Engineer: How does a binder cover exposed hydrophobic side chains when charged residues flank them, basic on one side and acidic on the other? That is the problem at this site on an anti-sigma factor antagonist from Bacteroidota.

The target sequence is: MVLSFEGSLDTGTASFAEAEINKHINAHSKVIFNLDQTKFVSSAGLRVFLATAKKMLGLGGSLKICNANEVVTEILDMSGFSSIMDVQPDLDAAMAAFA

The starting minibinder, of 70 residues, is: QRRVRESDVVPGWGALRRMLRAIARALEENPPDAFPYDIRFFRDEDGLLVIAVRDLRTGEIRIYRFRRDQ

The two are predicted to dock like this:
Amino acid sequence: MVLSFEGSLDTGTASFAEAEINKHINAHSKVIFNLDQTKFVSSAGLRVFLATAKKMLGLGGSLKICNANEVVTEILDMSGFSSIMDVQPDLDAAMAAFA
Amino acid sequence: QRRVRESDVVPGWGALRRMLRAIARALEENPPDAFPYDIRFFRDEDGLLVIAVRDLRTGEIRIYRFRRDQ
Repeated sequence: MVLSFEGSLDTGTASFAEAEINKHINAHSKVIFNLDQTKFVSSAGLRVFLATAKKMLGLGGSLKICNANEVVTEILDMSGFSSIMDVQPDLDAAMAAFA
Repeated sequence: QRRVRESDVVPGWGALRRMLRAIARALEENPPDAFPYDIRFFRDEDGLLVIAVRDLRTGEIRIYRFRRDQ
């Protein structure tokens, strides 16, 4: 399952995004967040990513992130979030890693 | 009384990493009600990484700028 984000996750959109994510995840779900349309990240967006990753771990599922730009990639890596998410360069790599 | 405060931060990869880890820890440990900040991360026109922190209770905004040295 691939979820694409258009624009940014911020305080105004984060709860809607989280509700949509939760409709699609269940035990053993395989989820890819495609960030190819994301220019920046906010604390609200990071919270959604973190909450989703932790929920997937609890359900025995897997979350991968792909197509993050340089800024977003640096933030995920330096914050330590990359230790609980599998960050891949593009969609093909993320899909192959699920194989 | 201005609602925006600008801080010139010493360039340094270590300072940026420490602040990002502190933010990530705060987000992990606190629900939105207990962490009343809207934080945005972006790169400005000069190539500096910017962390803009808005205190949702007071409306004050603090700007932190970091030079990427690598």

Analyst: The structures are predictions, and every change in binding is a computed judgment of them, not a measurement. Initially, the binder's first helix lies against target L46, L50, M78 and F81, while its second strand makes backbone hydrogen bonds with target V41 and S43. Each design modifies the best so far, the incumbent, and is compared with it. Substitutions are always in the binder.

Engineer: What comes of W to M at position 13 with R to Q at position 21?

Analyst: The modelled interaction is about the same, so the incumbent stays. On the helix, M13 rests against target M78 as tryptophan does. Q21 keeps contact with target S79 but loses the hydrogen bond to the M78 backbone, suggesting that bond is dispensable.

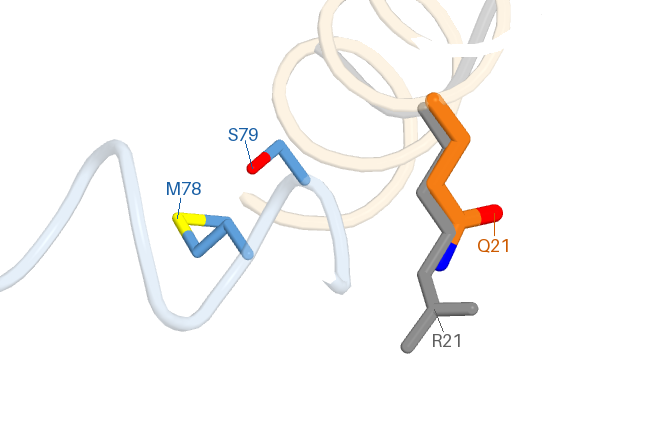
R to Q at position 21, with the old side chain gray, the new one orange, and target M78 and S79 blue. Here and below, any dashes link polar atoms that lie close in one sampled model; the description keeps to bonds found in a majority of the models.

Engineer: And R to K at position 21 with L to I at position 27?

Analyst: The modelled interaction holds level, and neither is kept. K21 only grazes target S79. I27 preserves leucine's contacts with target S43 and L46 and its backbone hydrogen bond to R47, so a similarly sized aliphatic group seems acceptable.

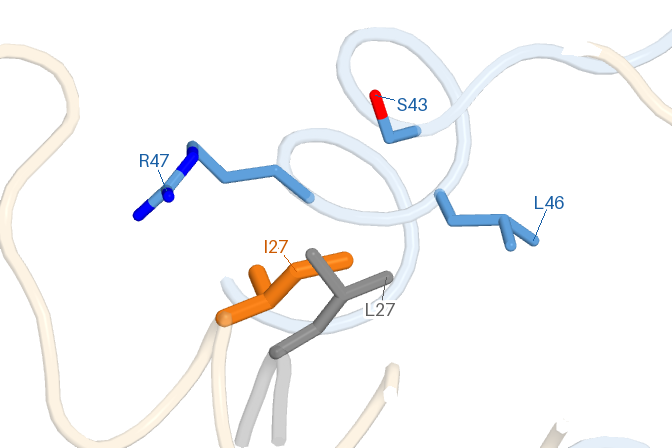
L to I at position 27, with target S43, L46 and R47.

Engineer: What about L to W at position 27 with L to H at position 49?

Analyst: The modelled interaction gets weaker. In the incumbent, L27 fits against target S43 and L46, while L49, on the third strand, skims target V71 and E74. Tryptophan may be too bulky, but this design cannot be placed reliably, and either substitution could be responsible.

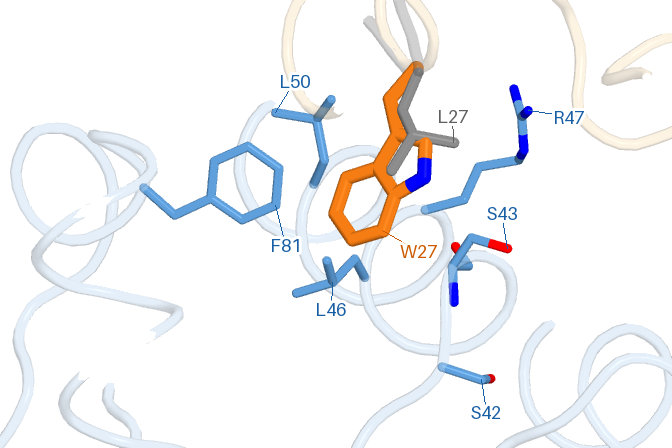
L to W at position 27, overlaid on the incumbent's pose beside target S43, L46, R47 and L50.

Engineer: Take F to Q at position 41 and R to H at position 43.

Analyst: That makes the modelled interaction much weaker. Binder F41 ordinarily lies against target V41, S42, L46 and I75, and binder R43 forms a salt bridge with target E74. The new pose is uncertain, but losing aromatic cover over hydrophobic residues is a plausible cost.

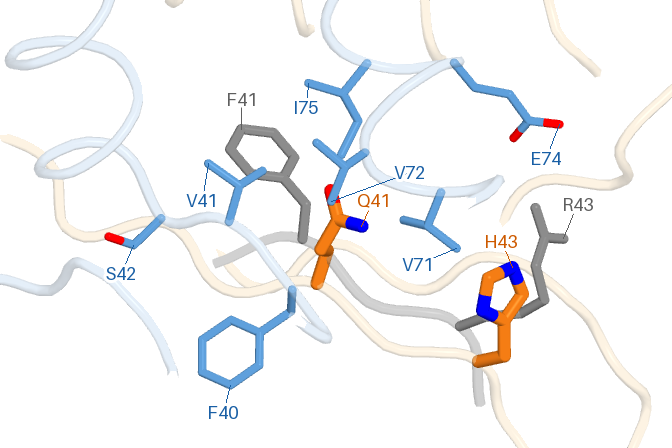
F to Q at position 41 and R to H at position 43, overlaid on the incumbent's pose near target V41, E74 and I75.

Engineer: How about L to P at position 16 with R to A at position 43?

Analyst: There is little change in the modelled interaction, and the incumbent stands. P16 still meets target M78. A43 trades the salt bridge with target E74 for contact with V71, while binder R17 gains a bridge to target D77, which may compensate.

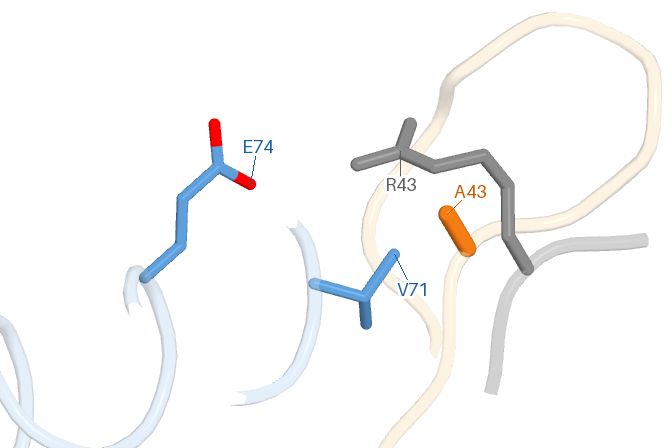
R to A at position 43, with target V71 and E74.

Engineer: What follows from I to Q at position 39 and F to V at position 41?

Analyst: A much weaker modelled interaction, with no dependable pose. In the incumbent, these strand residues hydrogen bond to target S43 and V41, and the ring reaches target L46 and I75. Valine may be too short, though glutamine's share is unknown.

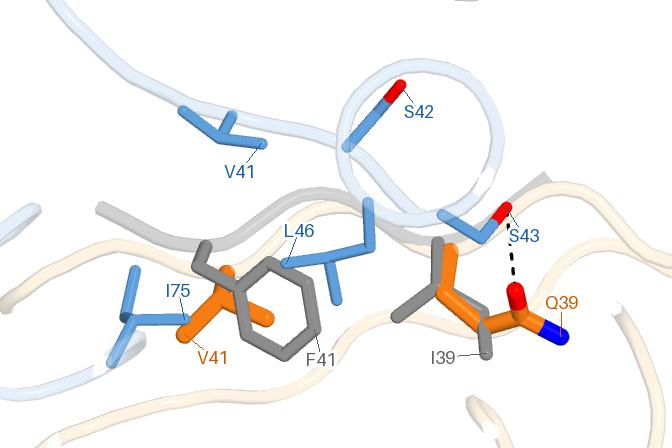
F to V at position 41 and I to Q at position 39, with target V41, S43, L46 and I75.

Engineer: And R to D at position 17 with R to K at position 40?

Analyst: The modelled interaction weakens. The original arginines lie against target M78 and F40 respectively. Shorter side chains might cover them less well, but the new geometry is too uncertain to say.

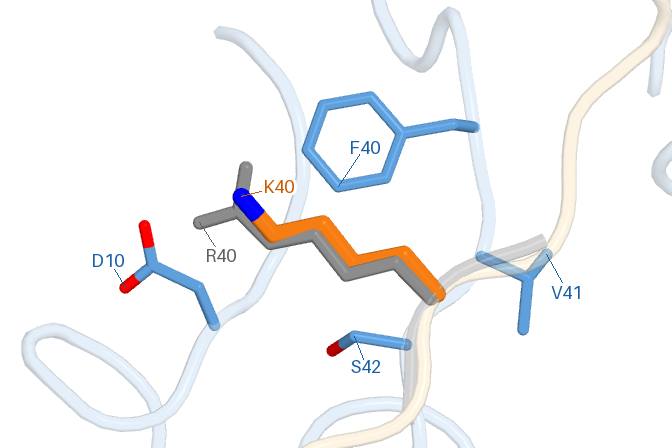
R to K at position 40, with target D10, F40, V41 and S42.

Engineer: What happens with L to R at position 27 and P to Q at position 31?

Analyst: The modelled interaction becomes far weaker, and no trustworthy pose emerges. Binder L27 sits beside target L46 and R47, and loop residue P31 brushes that same arginine. A positive charge there could disturb hydrophobic packing and repel the target.

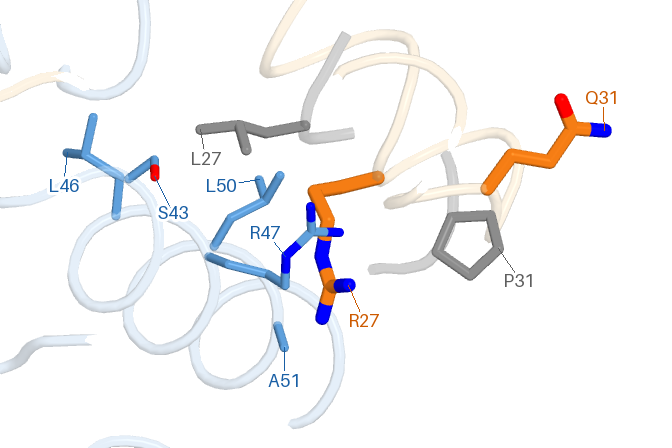
L to R at position 27 and P to Q at position 31, overlaid on the incumbent's pose near target L46, R47 and L50.

Engineer: Consider L to W at position 20 with F to K at position 41.

Analyst: Again the modelled interaction is much weaker, without a reliable placement. Both original residues touch target I75, and binder L20 also meets target M78 and S79. Lysine may bring charge onto a nonpolar patch, while tryptophan may crowd it.

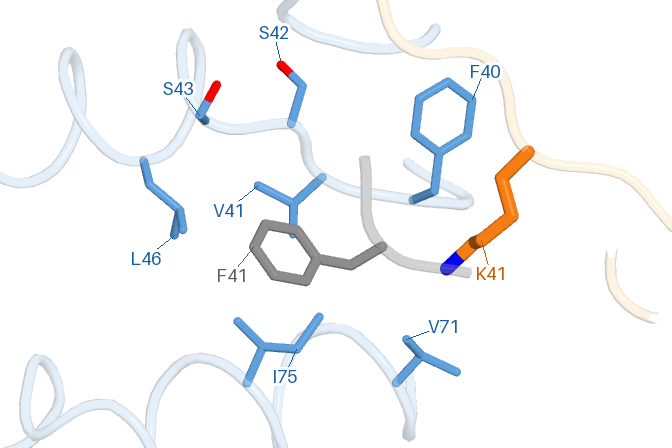
F to K at position 41, overlaid on the incumbent's pose beside target V41, L46 and I75.

Engineer: What about E to M at position 28 with L to F at position 49?

Analyst: The modelled interaction gets stronger, and this design becomes the incumbent. M28 gives up glutamate's salt bridge to target K54 and lies against L50, K54 and F81. F49 settles onto target V71 and E74, which leucine scarcely reaches. Elsewhere, binder R43 gains a bridge to target E70, while binder L20 loses target I75 and S79, and binder F41 loses its backbone bond to target V41. Added nonpolar coverage plausibly outweighs those losses.

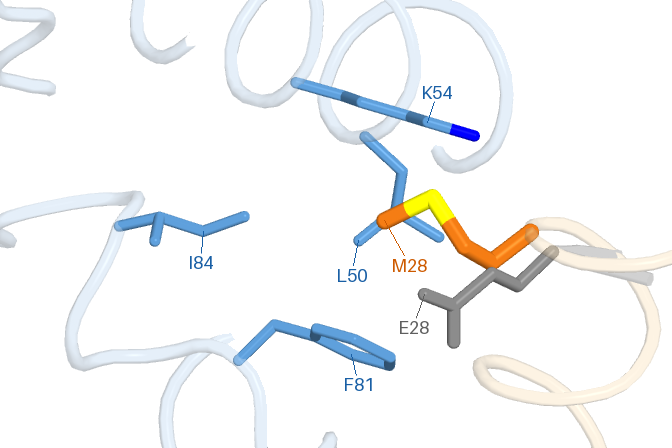
E to M at position 28, with target L50, K54 and F81.

Engineer: From there, what of L to H at position 27 and F to N at position 35?

Analyst: The modelled interaction is far weaker. H27 hydrogen bonds to target S43 but loses leucine's packing against L46 and L50. In the binder's loop, N35 drops a faint contact with target R47. The polar bond seems a poor exchange for hydrophobic contact.

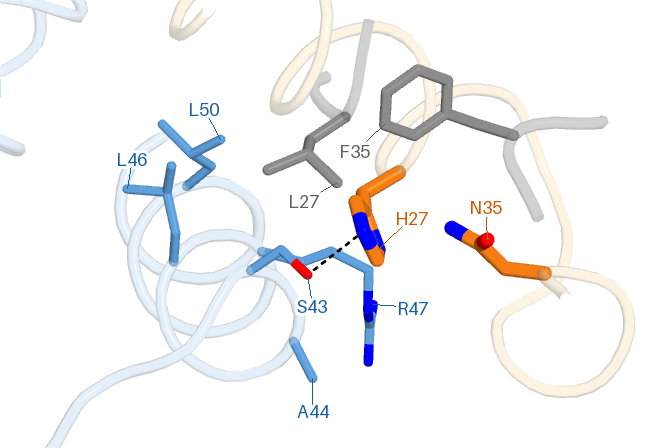
L to H at position 27 and F to N at position 35, with target S43, L46, R47 and L50.

Engineer: And L to F at position 16 with R to A at position 21?

Analyst: These leave the modelled interaction much weaker. Position 16 loses its hold on target M78, and position 21 on target G80. Binder R43 also loses its bridge to target E74. The helix may seat less well, though the two effects cannot be separated.

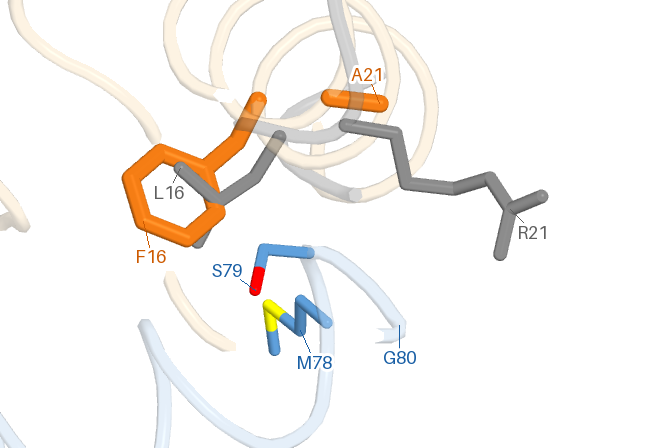
R to A at position 21 and L to F at position 16, with target M78, S79 and G80.

Engineer: How does I to K at position 39 fare with R to M at position 68?

Analyst: The modelled interaction weakens sharply. K39 keeps isoleucine's bonds to target S43, while binder M68 exchanges salt bridges with target E70 and E74 for contact with M78. Binder L27 loses its backbone bond to target R47. Lysine may be unwelcome near that basic side of the site, but the contacts do not settle the cause.

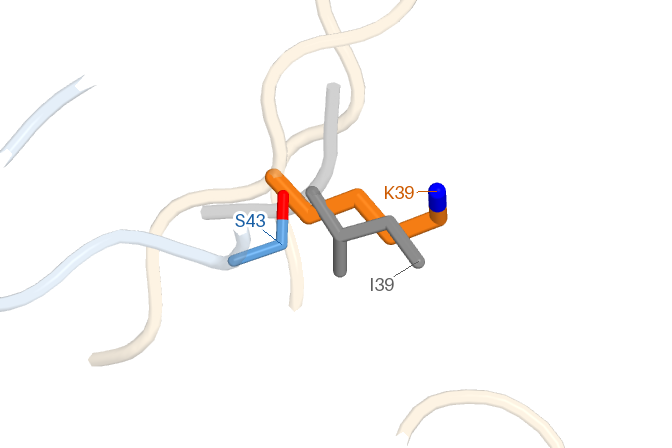
I to K at position 39, with target S43.

Engineer: What about I to L at position 39 and F to Y at position 41?

Analyst: The modelled interaction comes out weaker. L39 still bonds to target S43, and Y41 still meets target S42 and I75, so local contacts do not explain it. The binder's helix loses contacts with target K54, S79 and G80, perhaps reflecting a shift in seating.

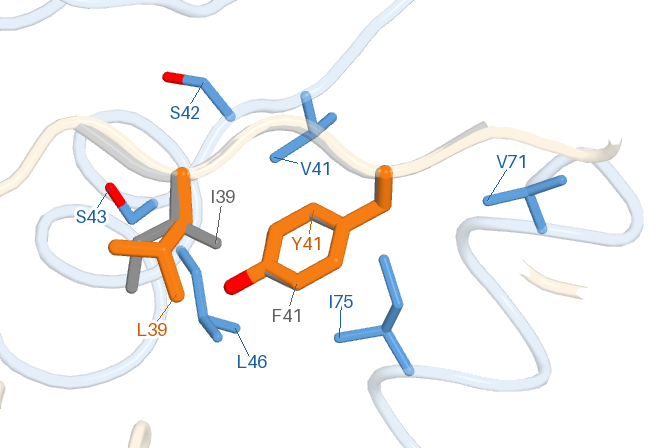
F to Y at position 41 and I to L at position 39, with target S42, S43 and I75.

Engineer: Take W to Y at position 13 with F to L at position 49.

Analyst: That gives a weaker modelled interaction. Y13 retains contact with target M78, but L49 loses target E74 and hardly reaches V71. Binder M28 also slips off target F81. The ring at 49 may supply reach that leucine lacks.

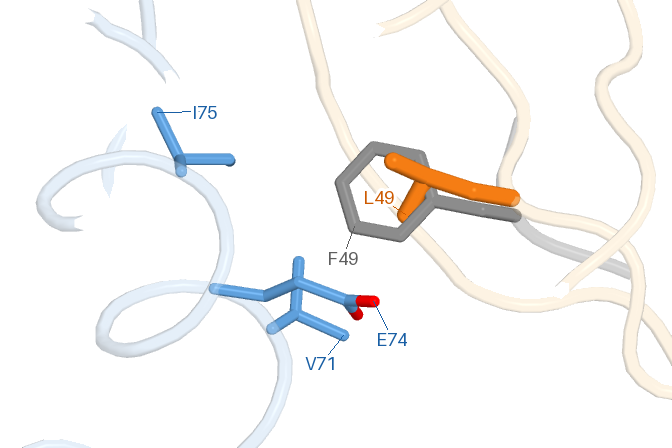
F to L at position 49, with target V71, E74 and I75.

Engineer: And N to Q at position 30 with F to L at position 49?

Analyst: Here too the modelled interaction gets weaker. Q30 loses the loop's backbone hydrogen bond to target R47, and L49 touches target V71 but not E74. Both designs restoring leucine point toward phenylalanine's value, though neither isolates it.

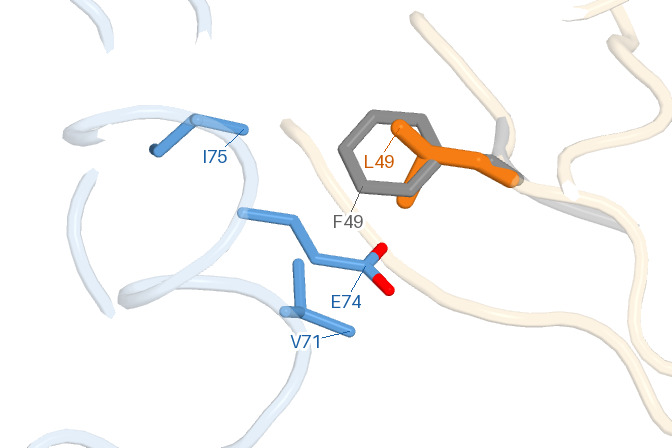
F to L at position 49, beside target V71, E74 and I75.

Engineer: What comes of P to L at position 11 and R to N at position 68?

Analyst: The modelled interaction grows stronger, making this the incumbent. Both positions are in loops. Position 11 has no persistent target contact before or after, and N68 gives up the bridges to target E70 and E74 without replacing them. Those bridges appear unnecessary, but the contacts leave the gain unexplained.

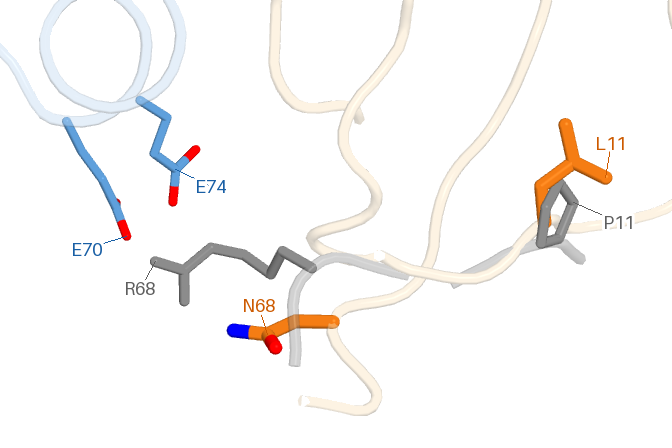
R to N at position 68 and P to L at position 11, with target E70 and E74.

Engineer: How about W to Y at position 13 with N to A at position 30?

Analyst: The modelled interaction weakens. In this incumbent W13 spans target E74 and M78, whereas tyrosine reaches only M78. A30 preserves the backbone bond to target R47. The smaller ring may be the cost, though methionine is tolerated at 13 in an earlier design and alanine could affect the loop.

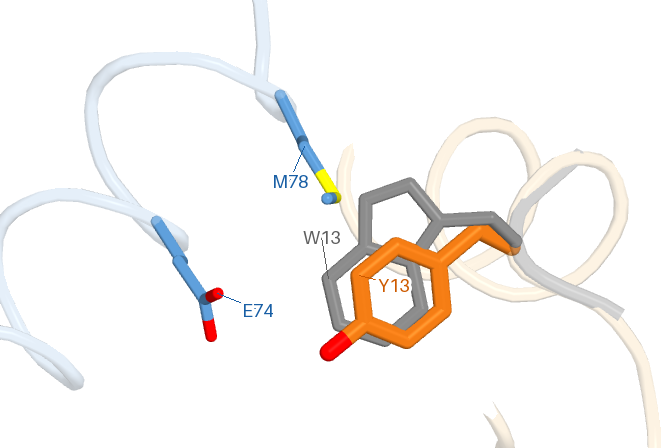
W to Y at position 13, with target E74 and M78.

Engineer: And R to H at position 21 with L to Y at position 27?

Analyst: The modelled interaction gets much weaker. H21 keeps contact with target G80. Y27 hydrogen bonds to target S43 but loses L46, L50 and the backbone bond to R47. This echoes histidine at 27, suggesting that rings fit poorly there.

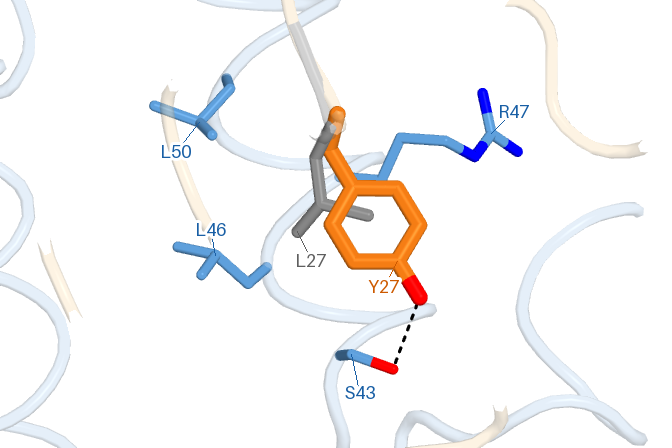
L to Y at position 27, with target S43, L46, R47 and L50.

Engineer: Which design is best overall?

Analyst: The one carrying P to L at position 11, E to M at position 28, L to F at position 49 and R to N at position 68. Its modelled interaction is much stronger than the starting design's, and its interface is confidently predicted.

Its sequence is: QRRVRESDVVLGWGALRRMLRAIARALMENPPDAFPYDIRFFRDEDGLFVIAVRDLRTGEIRIYRFRNDQ

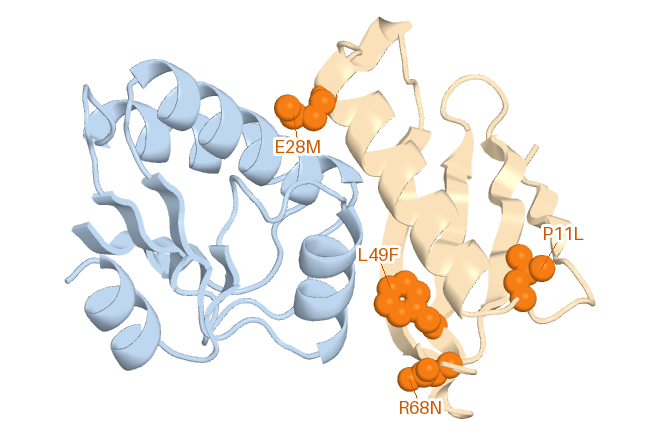
The final complex, with the target pale blue, the binder pale orange and side chains differing from the start as orange spheres.

Engineer: So what does this target want from a binder?

Analyst: The predictions favor well-fitted hydrophobic coverage, although paired substitutions make each preference an inference. On the binder's helix, they favor leucine or isoleucine at 27 against target L46, and methionine at 28 across target L50, K54 and F81. Binder W13, L16, R17 and L20 gather around target M78.

On the strands, they favor isoleucine at 39 with its backbone paired to target S43, phenylalanine at 41 over target I75, and phenylalanine at 49 against target V71 and E74. Individual salt bridges from binder positions 28, 43 and 68 appear expendable. The predictions argue against rings or positive charge at 27, lysine or glutamine at 39, and small, polar or charged replacements for the ring at 41.